# Refining a nanobody against an Emericellopsis thioesterase domain-containing protein

The target is a thioesterase domain-containing protein from Emericellopsis: MTADTITHEARSHHLQAVRQRLISNAPLYNFLLSPSTIVRSSAGEVVLHLPLDACHVNSRGTVHGAVSSAIVDFSTGLAIASHDLRDTTGASVDMHVSYLGTAKVGDTLEIVATAEKVGGSMAFTNCKINRIDGDDRVPVSMGRHTKFVKIGQKKPEEKNQG

The starting nanobody, numbered sequentially rather than by an antibody scheme: QVQLVESGGGLVQAEGSLRLSCLVSGDVSTVTEIGWYRQAPGKQREFVARIISNGKLTYADSVRGRFTISKDNSKKTLYLQMGSLQPEDTAVYYCRLLAERTYWGQGTQVTVSS

Here is the predicted structure of the unmutated complex.
Amino acid sequence: MTADTITHEARSHHLQAVRQRLISNAPLYNFLLSPSTIVRSSAGEVVLHLPLDACHVNSRGTVHGAVSSAIVDFSTGLAIASHDLRDTTGASVDMHVSYLGTAKVGDTLEIVATAEKVGGSMAFTNCKINRIDGDDRVPVSMGRHTKFVKIGQKKPEEKNQG
Amino acid sequence: QVQLVESGGGLVQAEGSLRLSCLVSGDVSTVTEIGWYRQAPGKQREFVARIISNGKLTYADSVRGRFTISKDNSKKTLYLQMGSLQPEDTAVYYCRLLAERTYWGQGTQVTVSS
Repeated sequence: MTADTITHEARSHHLQAVRQRLISNAPLYNFLLSPSTIVRSSAGEVVLHLPLDACHVNSRGTVHGAVSSAIVDFSTGLAIASHDLRDTTGASVDMHVSYLGTAKVGDTLEIVATAEKVGGSMAFTNCKINRIDGDDRVPVSMGRHTKFVKIGQKKPEEKNQG
Repeated sequence: QVQLVESGGGLVQAEGSLRLSCLVSGDVSTVTEIGWYRQAPGKQREFVARIISNGKLTYADSVRGRFTISKDNSKKTLYLQMGSLQPEDTAVYYCRLLAERTYWGQGTQVTVSS
């Protein structure tokens, strides 16, 4: 499938399914990211909100760096899926995360993940994580994530024989 | 367009109670959270309480145990039941809805006299 043939409704439905599968299959994602919502998407881009709670912060009440890394991992996979509606999001090759600022319980993060390039075998993605402050977006962290992927993946074949 | 209209504020004596309401109108596609903030004169607006999309409630430490947030989806109304009110709870209380963008009500004044 190409981005030109994908409707907004089909992409949105697919991304909700991928998000749910990632959360259901990984206790880490379930614990940290089940409160997240997909607020918009387009080909190769997904935007999520994550309301912060006690599980996201350290003893000083500010967001763990490891939580930022988990967000980058999760959201960039969704960005790849948003590109061509693939079922699986590939395997990590490398990830780089920069920690730019802080956020606390009561804040909500805006997470903008983008698939900059989806090639034959490799996807190059980025993620910006901001704290929402009215109409302003205050940087918290940012990341880059390179993944090994297969283009145009099909779901596993069902056996037609008993 | 989304509009938020707060009501229920007023003057109350210390240890009294008030219930604030926030009526939500308009079409909102995906709601991340809805909640209450407050701003006392000369201070920054501060978080009070919220309900996130999965129903979980979060309260600021200063109000936990005294305030209860709730909503009635059939009436499109968010509530804040405030009990054991103290003069330091005096503020303009704002309803806030976060979806693709942030929406604020115009606020309702709560004044707690000693």

All structures and changes in binding here are computed by a model, not measured.

## 1. Position 33

With proline in place of the binder's Glu33 in CDR1, the first candidate is predicted to bind far worse. Glu33 hydrogen-bonds to target Thr108, whereas the variant cannot be placed reliably. Proline cannot make that bond and may also distort the backbone.

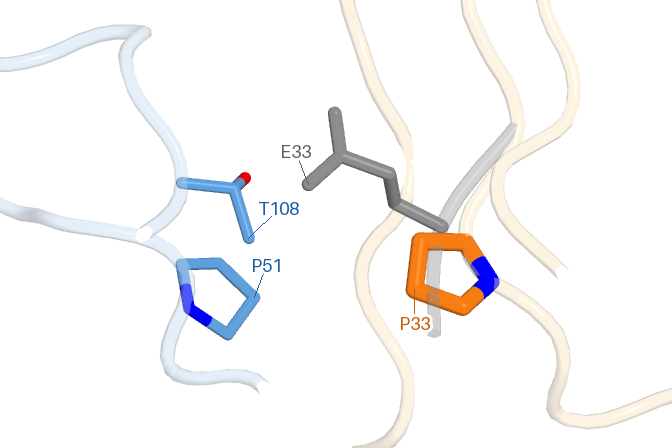
Proline (orange) in place of Glu33 (gray), overlaid on the earlier pose, with target Pro51 and Thr108 (blue). Here and below, any dashes link polar atoms that lie close in one sampled model; only those that persist from model to model count as bonds in the text.

## 2. Positions 31 and 50

Threonine in place of Val31 and lysine in place of Arg50 leave predicted binding about the same. Neither residue at 31 makes steady contact. In CDR2, Arg50 lies against target Pro51 and Gly106, hydrogen-bonding to Thr108 and the backbones of Leu52, Gly106 and Asp107. Lysine keeps only the Gly106 bond.

The pose shifts and other packing is lost, but binder Thr32 and Tyr37 reach target Thr108 and Gly134 respectively, perhaps compensating. The starting design remains the incumbent, the best so far.

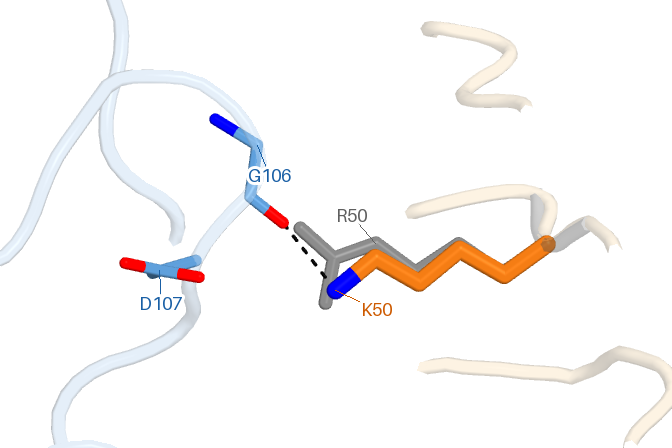
Lysine in place of Arg50 near target Gly106 and Asp107, with the old binder overlaid on the new pose.

## 3. Position 99

Serine in place of Ala99 in CDR3 makes binding more likely, by the model, and is kept. Both residues only graze target His49, so the benefit may be indirect: binder Ser53 gains a hydrogen bond to target Thr37, and binder Glu100 settles against target Arg40.

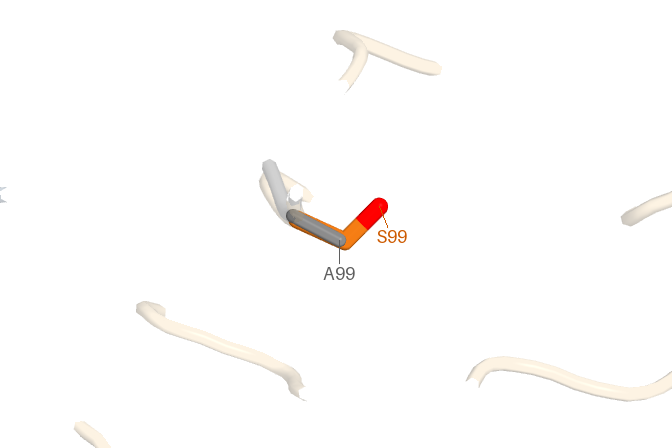
Serine in place of Ala99, with no target residue close enough to draw.

## 4. Positions 53 and 58

Alanine in place of Ser53 and asparagine in place of Thr58 give a candidate predicted to bind better, and both carry forward. Thr58 hardly reaches target Asp53, while Asn58 hydrogen-bonds to it. Meanwhile, Ala53 gives up the bond to target Thr37, and binder Lys56 loses its salt bridge to target Asp53. The new bond may outweigh these losses, but neither replacement can be credited alone.

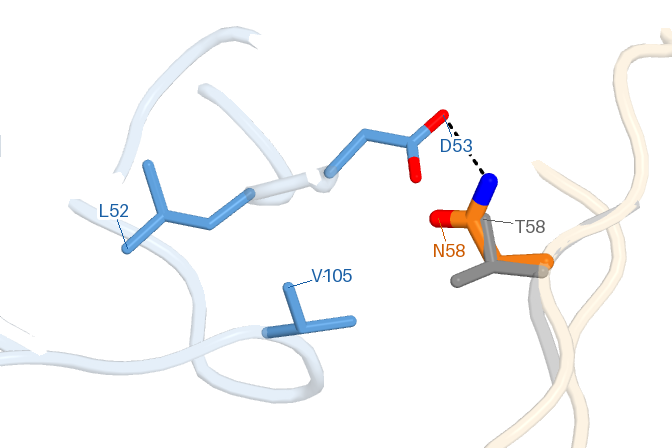
Asparagine in place of Thr58, with target Leu52, Asp53 and Val105.

## 5. Position 33

With tyrosine in place of Glu33, the nanobody is far less likely to bind, by the model. The ring rests on target Pro51 and Thr108 but loses the Thr108 hydrogen bond. A new salt bridge from binder Glu100 to target Arg40 does not rescue it. As with proline, the missing bond is a plausible cause, and Glu33 stays.

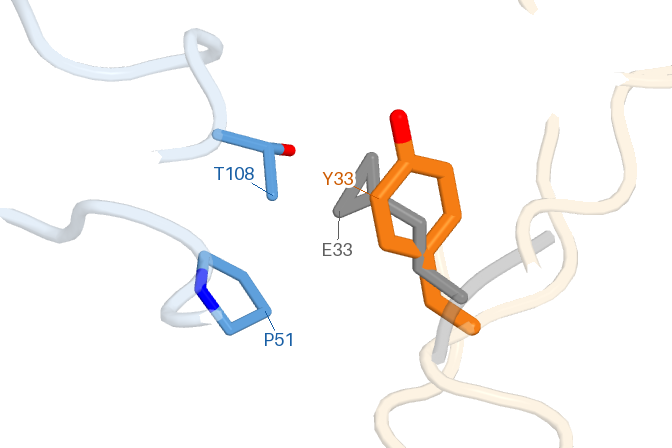
Tyrosine in place of Glu33, beside target Pro51 and Thr108.

## 6. Position 50

Lysine in place of Arg50, now alone, is predicted to bind far worse than the incumbent. Again the pose shifts, and lysine retains only the bond to target Gly106. Binder Tyr37 moves from target Gly106 to Gly134, and binder Phe47 leaves Gly106.

Arginine's broad guanidinium group can probably bridge atoms that lysine's amine cannot. Candidate 2 tolerates lysine, however, so the cost appears to depend on the surrounding sequence.

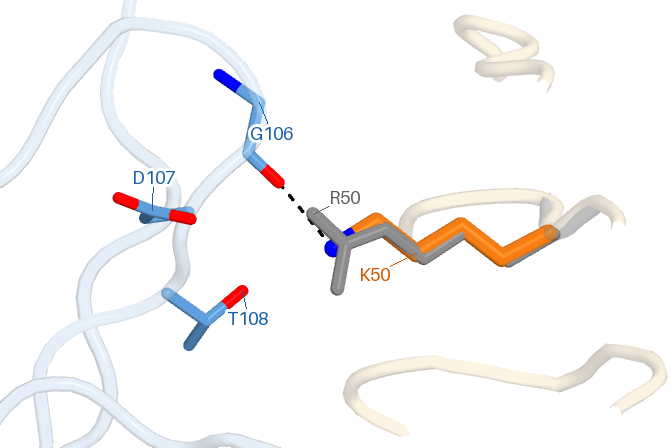
Lysine in place of Arg50 near target Gly106, Asp107 and Thr108, with the old binder overlaid on the new pose.

## 7. Positions 50 and 52

Proline in place of Arg50, with aspartate in place of Ile52, makes predicted binding far worse. No dependable pose emerges. Proline removes arginine's hydrogen-bonding group, while aspartate puts a charge where Ile52 meets the nonpolar rings of target Pro35 and Pro51. Either or both could be responsible.

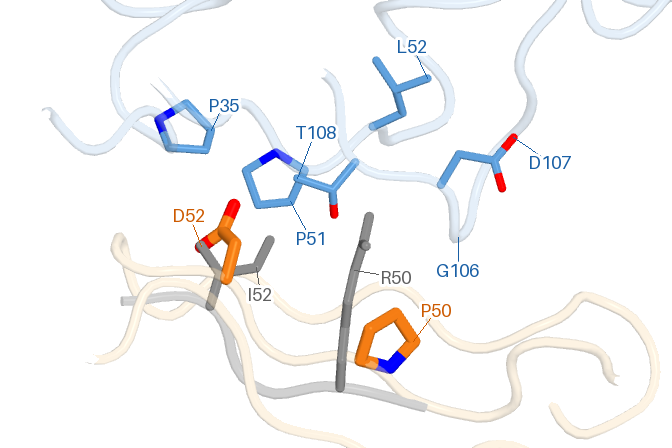
Proline in place of Arg50 and aspartate in place of Ile52, overlaid on the earlier pose, with target residues including Pro35, Pro51, Gly106 and Thr108.

## 8. Position 100

A candidate with tyrosine in place of Glu100 is less likely to bind, by the model. Glutamate rests against target Val39, whereas the ring merely brushes Val39, Arg40, His49 and Arg137. That looser fit may outweigh the gains elsewhere: binder Lys56 recovers its salt bridge, and the backbone of binder Ser99 bonds to target His49. The incumbent stands.

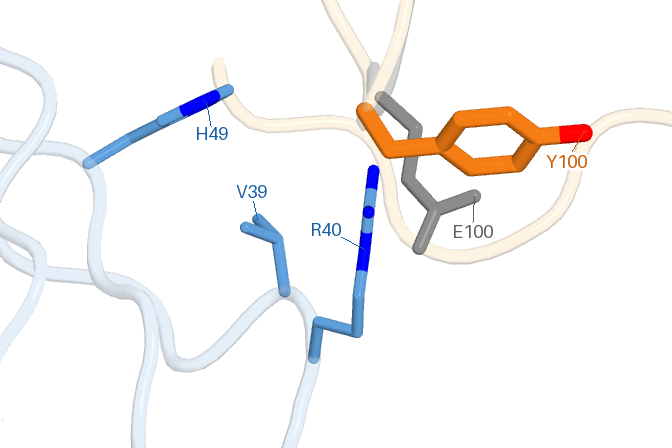
Tyrosine in place of Glu100, with target Val39, Arg40 and His49.

## 9. Positions 52 and 58

With leucine in place of both Ile52 and Asn58, the nanobody is predicted to bind worse. Binder Leu52 keeps contact with target Pro51 but loses Pro35, and nonpolar Leu58 cannot hydrogen-bond to target Asp53. Both losses may contribute, and neither replacement is kept.

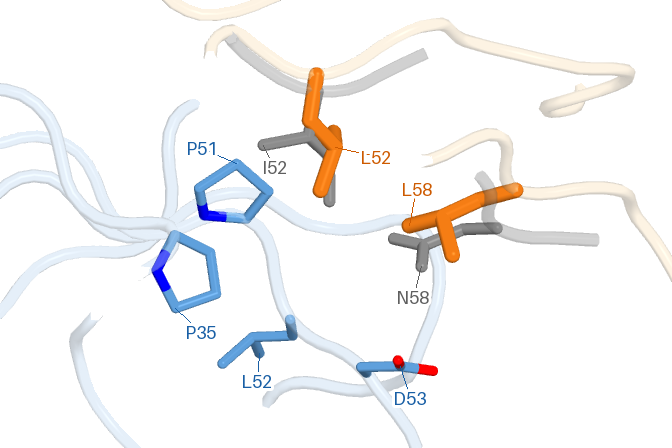
Leucines in place of Ile52 and Asn58, with target Pro35, Pro51, Leu52 and Asp53.

## 10. Position 32

Phenylalanine in place of Thr32 is predicted to bind better and joins the incumbent. Threonine hydrogen-bonds to target His49 and touches Pro51; the ring instead spreads across the strand residues Thr37, Val39 and His49. Broader packing seems to repay the lost bond.

Other gains may help too. Binder Arg101 forms a salt bridge with target Asp135, while binder Glu33 and Thr102 nestle against target Thr108 and Gly134 respectively.

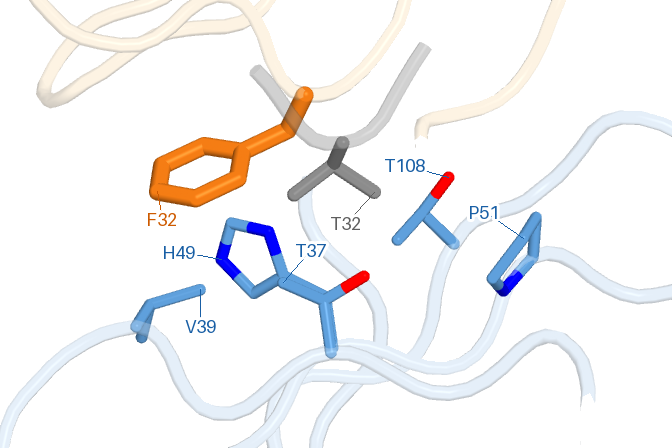
Phenylalanine in place of Thr32, with target Thr37, Val39, His49, Pro51 and Thr108.

## 11. Position 52

Phenylalanine in place of Ile52 makes binding far less likely, by the model. Isoleucine fits against target Pro35 and Pro51, but the variant has no trustworthy pose. The ring may be too bulky for this space.

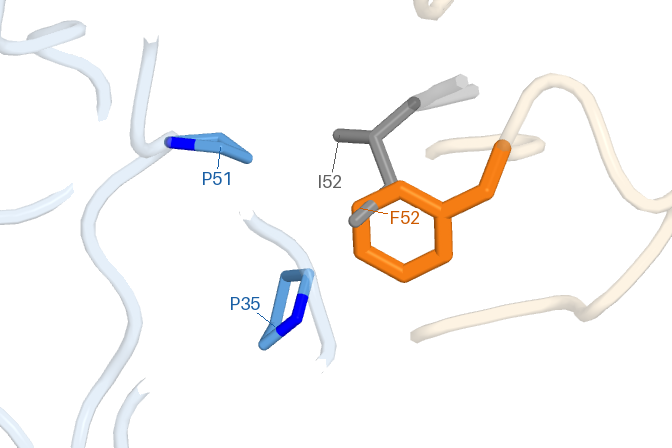
Phenylalanine in place of Ile52, with target Pro35 and Pro51.

## 12. Position 52

With valine in place of Ile52, the candidate is predicted to bind worse. One carbon smaller, valine reaches target Pro51 but not Pro35. Together with the other variants here, this suggests that shape matters as well as hydrophobicity. Ile52 stays.

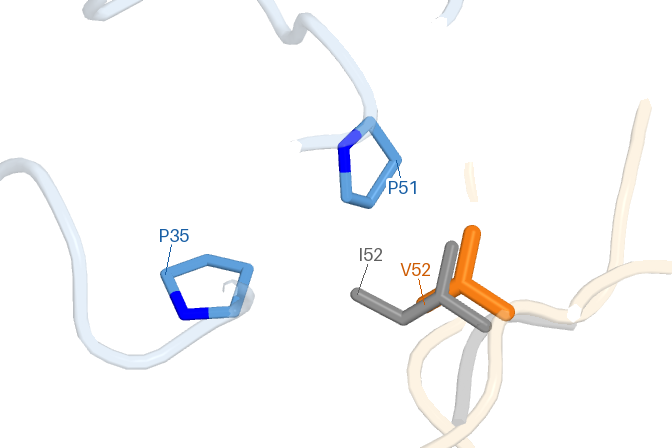
Valine in place of Ile52, with target Pro35 and Pro51.

## 13. Positions 33 and 58

Threonine in place of Glu33 and serine in place of Asn58 leave the nanobody far less likely to bind, by the model. Both are polar but perhaps too short to preserve the bonds to target Thr108 and Asp53. Without a reliable pose, or either replacement tested alone, the cause remains uncertain.

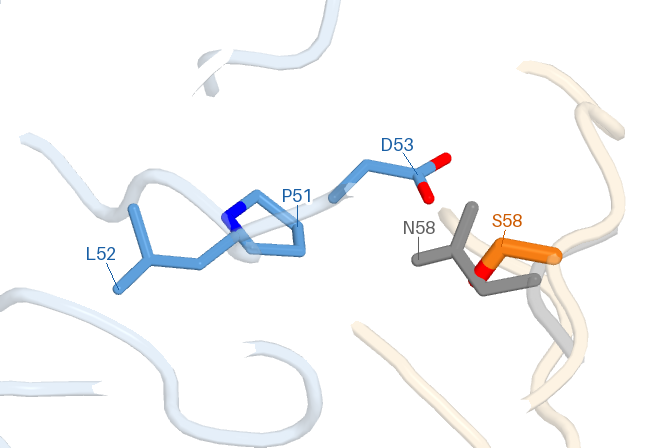
Serine in place of Asn58, with target Pro51, Leu52 and Asp53.

## 14. Position 99

Arginine in place of Ser99 is predicted to bind far worse. Serine only skims target His49, and arginine finds no lasting partner, so the contacts do not explain so large a drop.

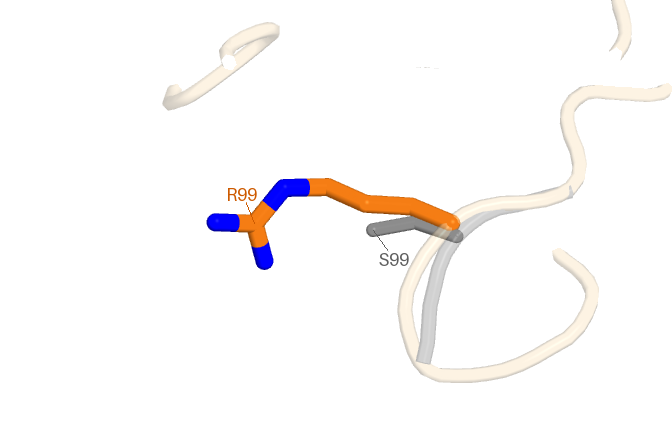
Arginine in place of Ser99, with no target residue close enough to draw.

## 15. Position 54

With arginine in place of Asn54, the candidate is about as likely to bind as the incumbent, by the model. Asparagine scarcely meets target Ser34 and Pro35. Arginine bonds to the backbones of Ser34 and Ser36 but approaches the like charge of target Arg19, and binder Phe32 loses target Thr37. Gains and costs may cancel, and Asn54 is retained.

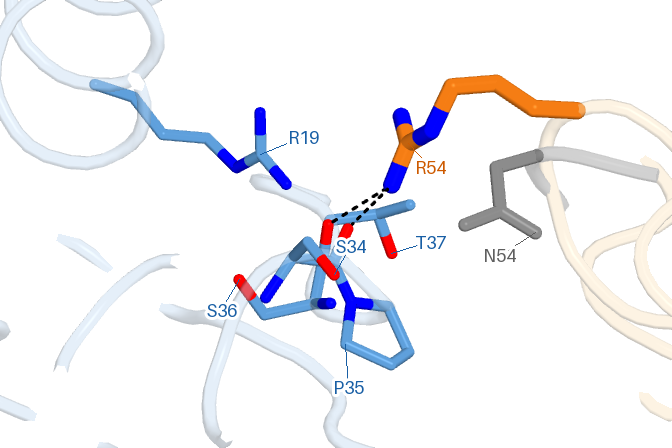
Arginine in place of Asn54, with target Arg19, Ser34, Pro35, Ser36 and Thr37.

## 16. Positions 96 and 102

Lysine in place of Arg96 and phenylalanine in place of Thr102 make predicted binding far worse. Lysine loses a faint contact with target Ile132. Phe102 lies against Ile132 and Gly134 but lacks threonine's bond to the Gly134 backbone, and binder Leu98 leaves target Thr108. The lost bond may matter, though the replacements' effects cannot be separated.

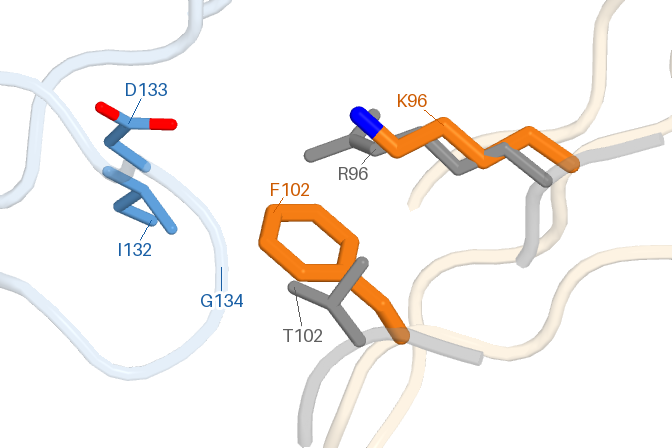
Phenylalanine in place of Thr102 and lysine in place of Arg96, with target Ile132, Asp133 and Gly134.

## What this target wants

Candidate 10 is the overall best and is predicted to bind far better than the start, with a confidently modelled interface. It carries Phe32, Ala53, Asn58 and Ser99: QVQLVESGGGLVQAEGSLRLSCLVSGDVSTVFEIGWYRQAPGKQREFVARIIANGKLNYADSVRGRFTISKDNSKKTLYLQMGSLQPEDTAVYYCRLLSERTYWGQGTQVTVSS

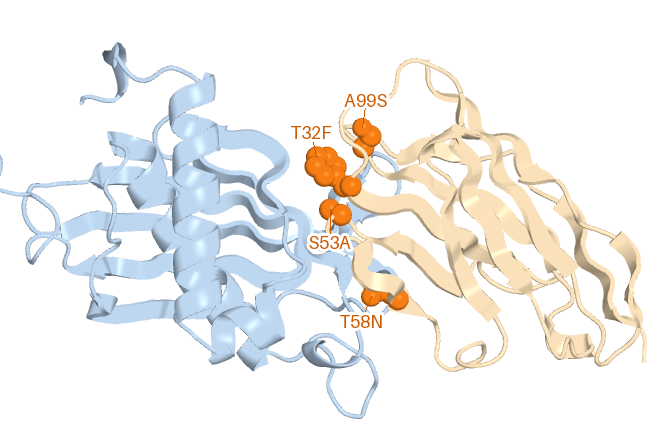
The final complex, with the target pale blue, the binder pale orange and side chains that differ from the start as orange spheres.

The predictions favor a polar core on the binder: arginine at 50 bonding to the target backbone around Gly106, and glutamate at 33 reaching target Thr108. Around it, they favor an aromatic ring at 32 across the target's strands and isoleucine at 52 against its prolines. Asn58 and Thr102 supply hydrogen bonds to target Asp53 and Gly134, though neither is tested alone. Binder Tyr37, Phe47, Leu98 and Arg101 also carry the interface but are never varied.

The model prefers serine at 99 and glutamate over tyrosine at 100. It disfavors proline or tyrosine at 33, resizing Ile52, arginine at 99 and, in the improved background, lysine at 50.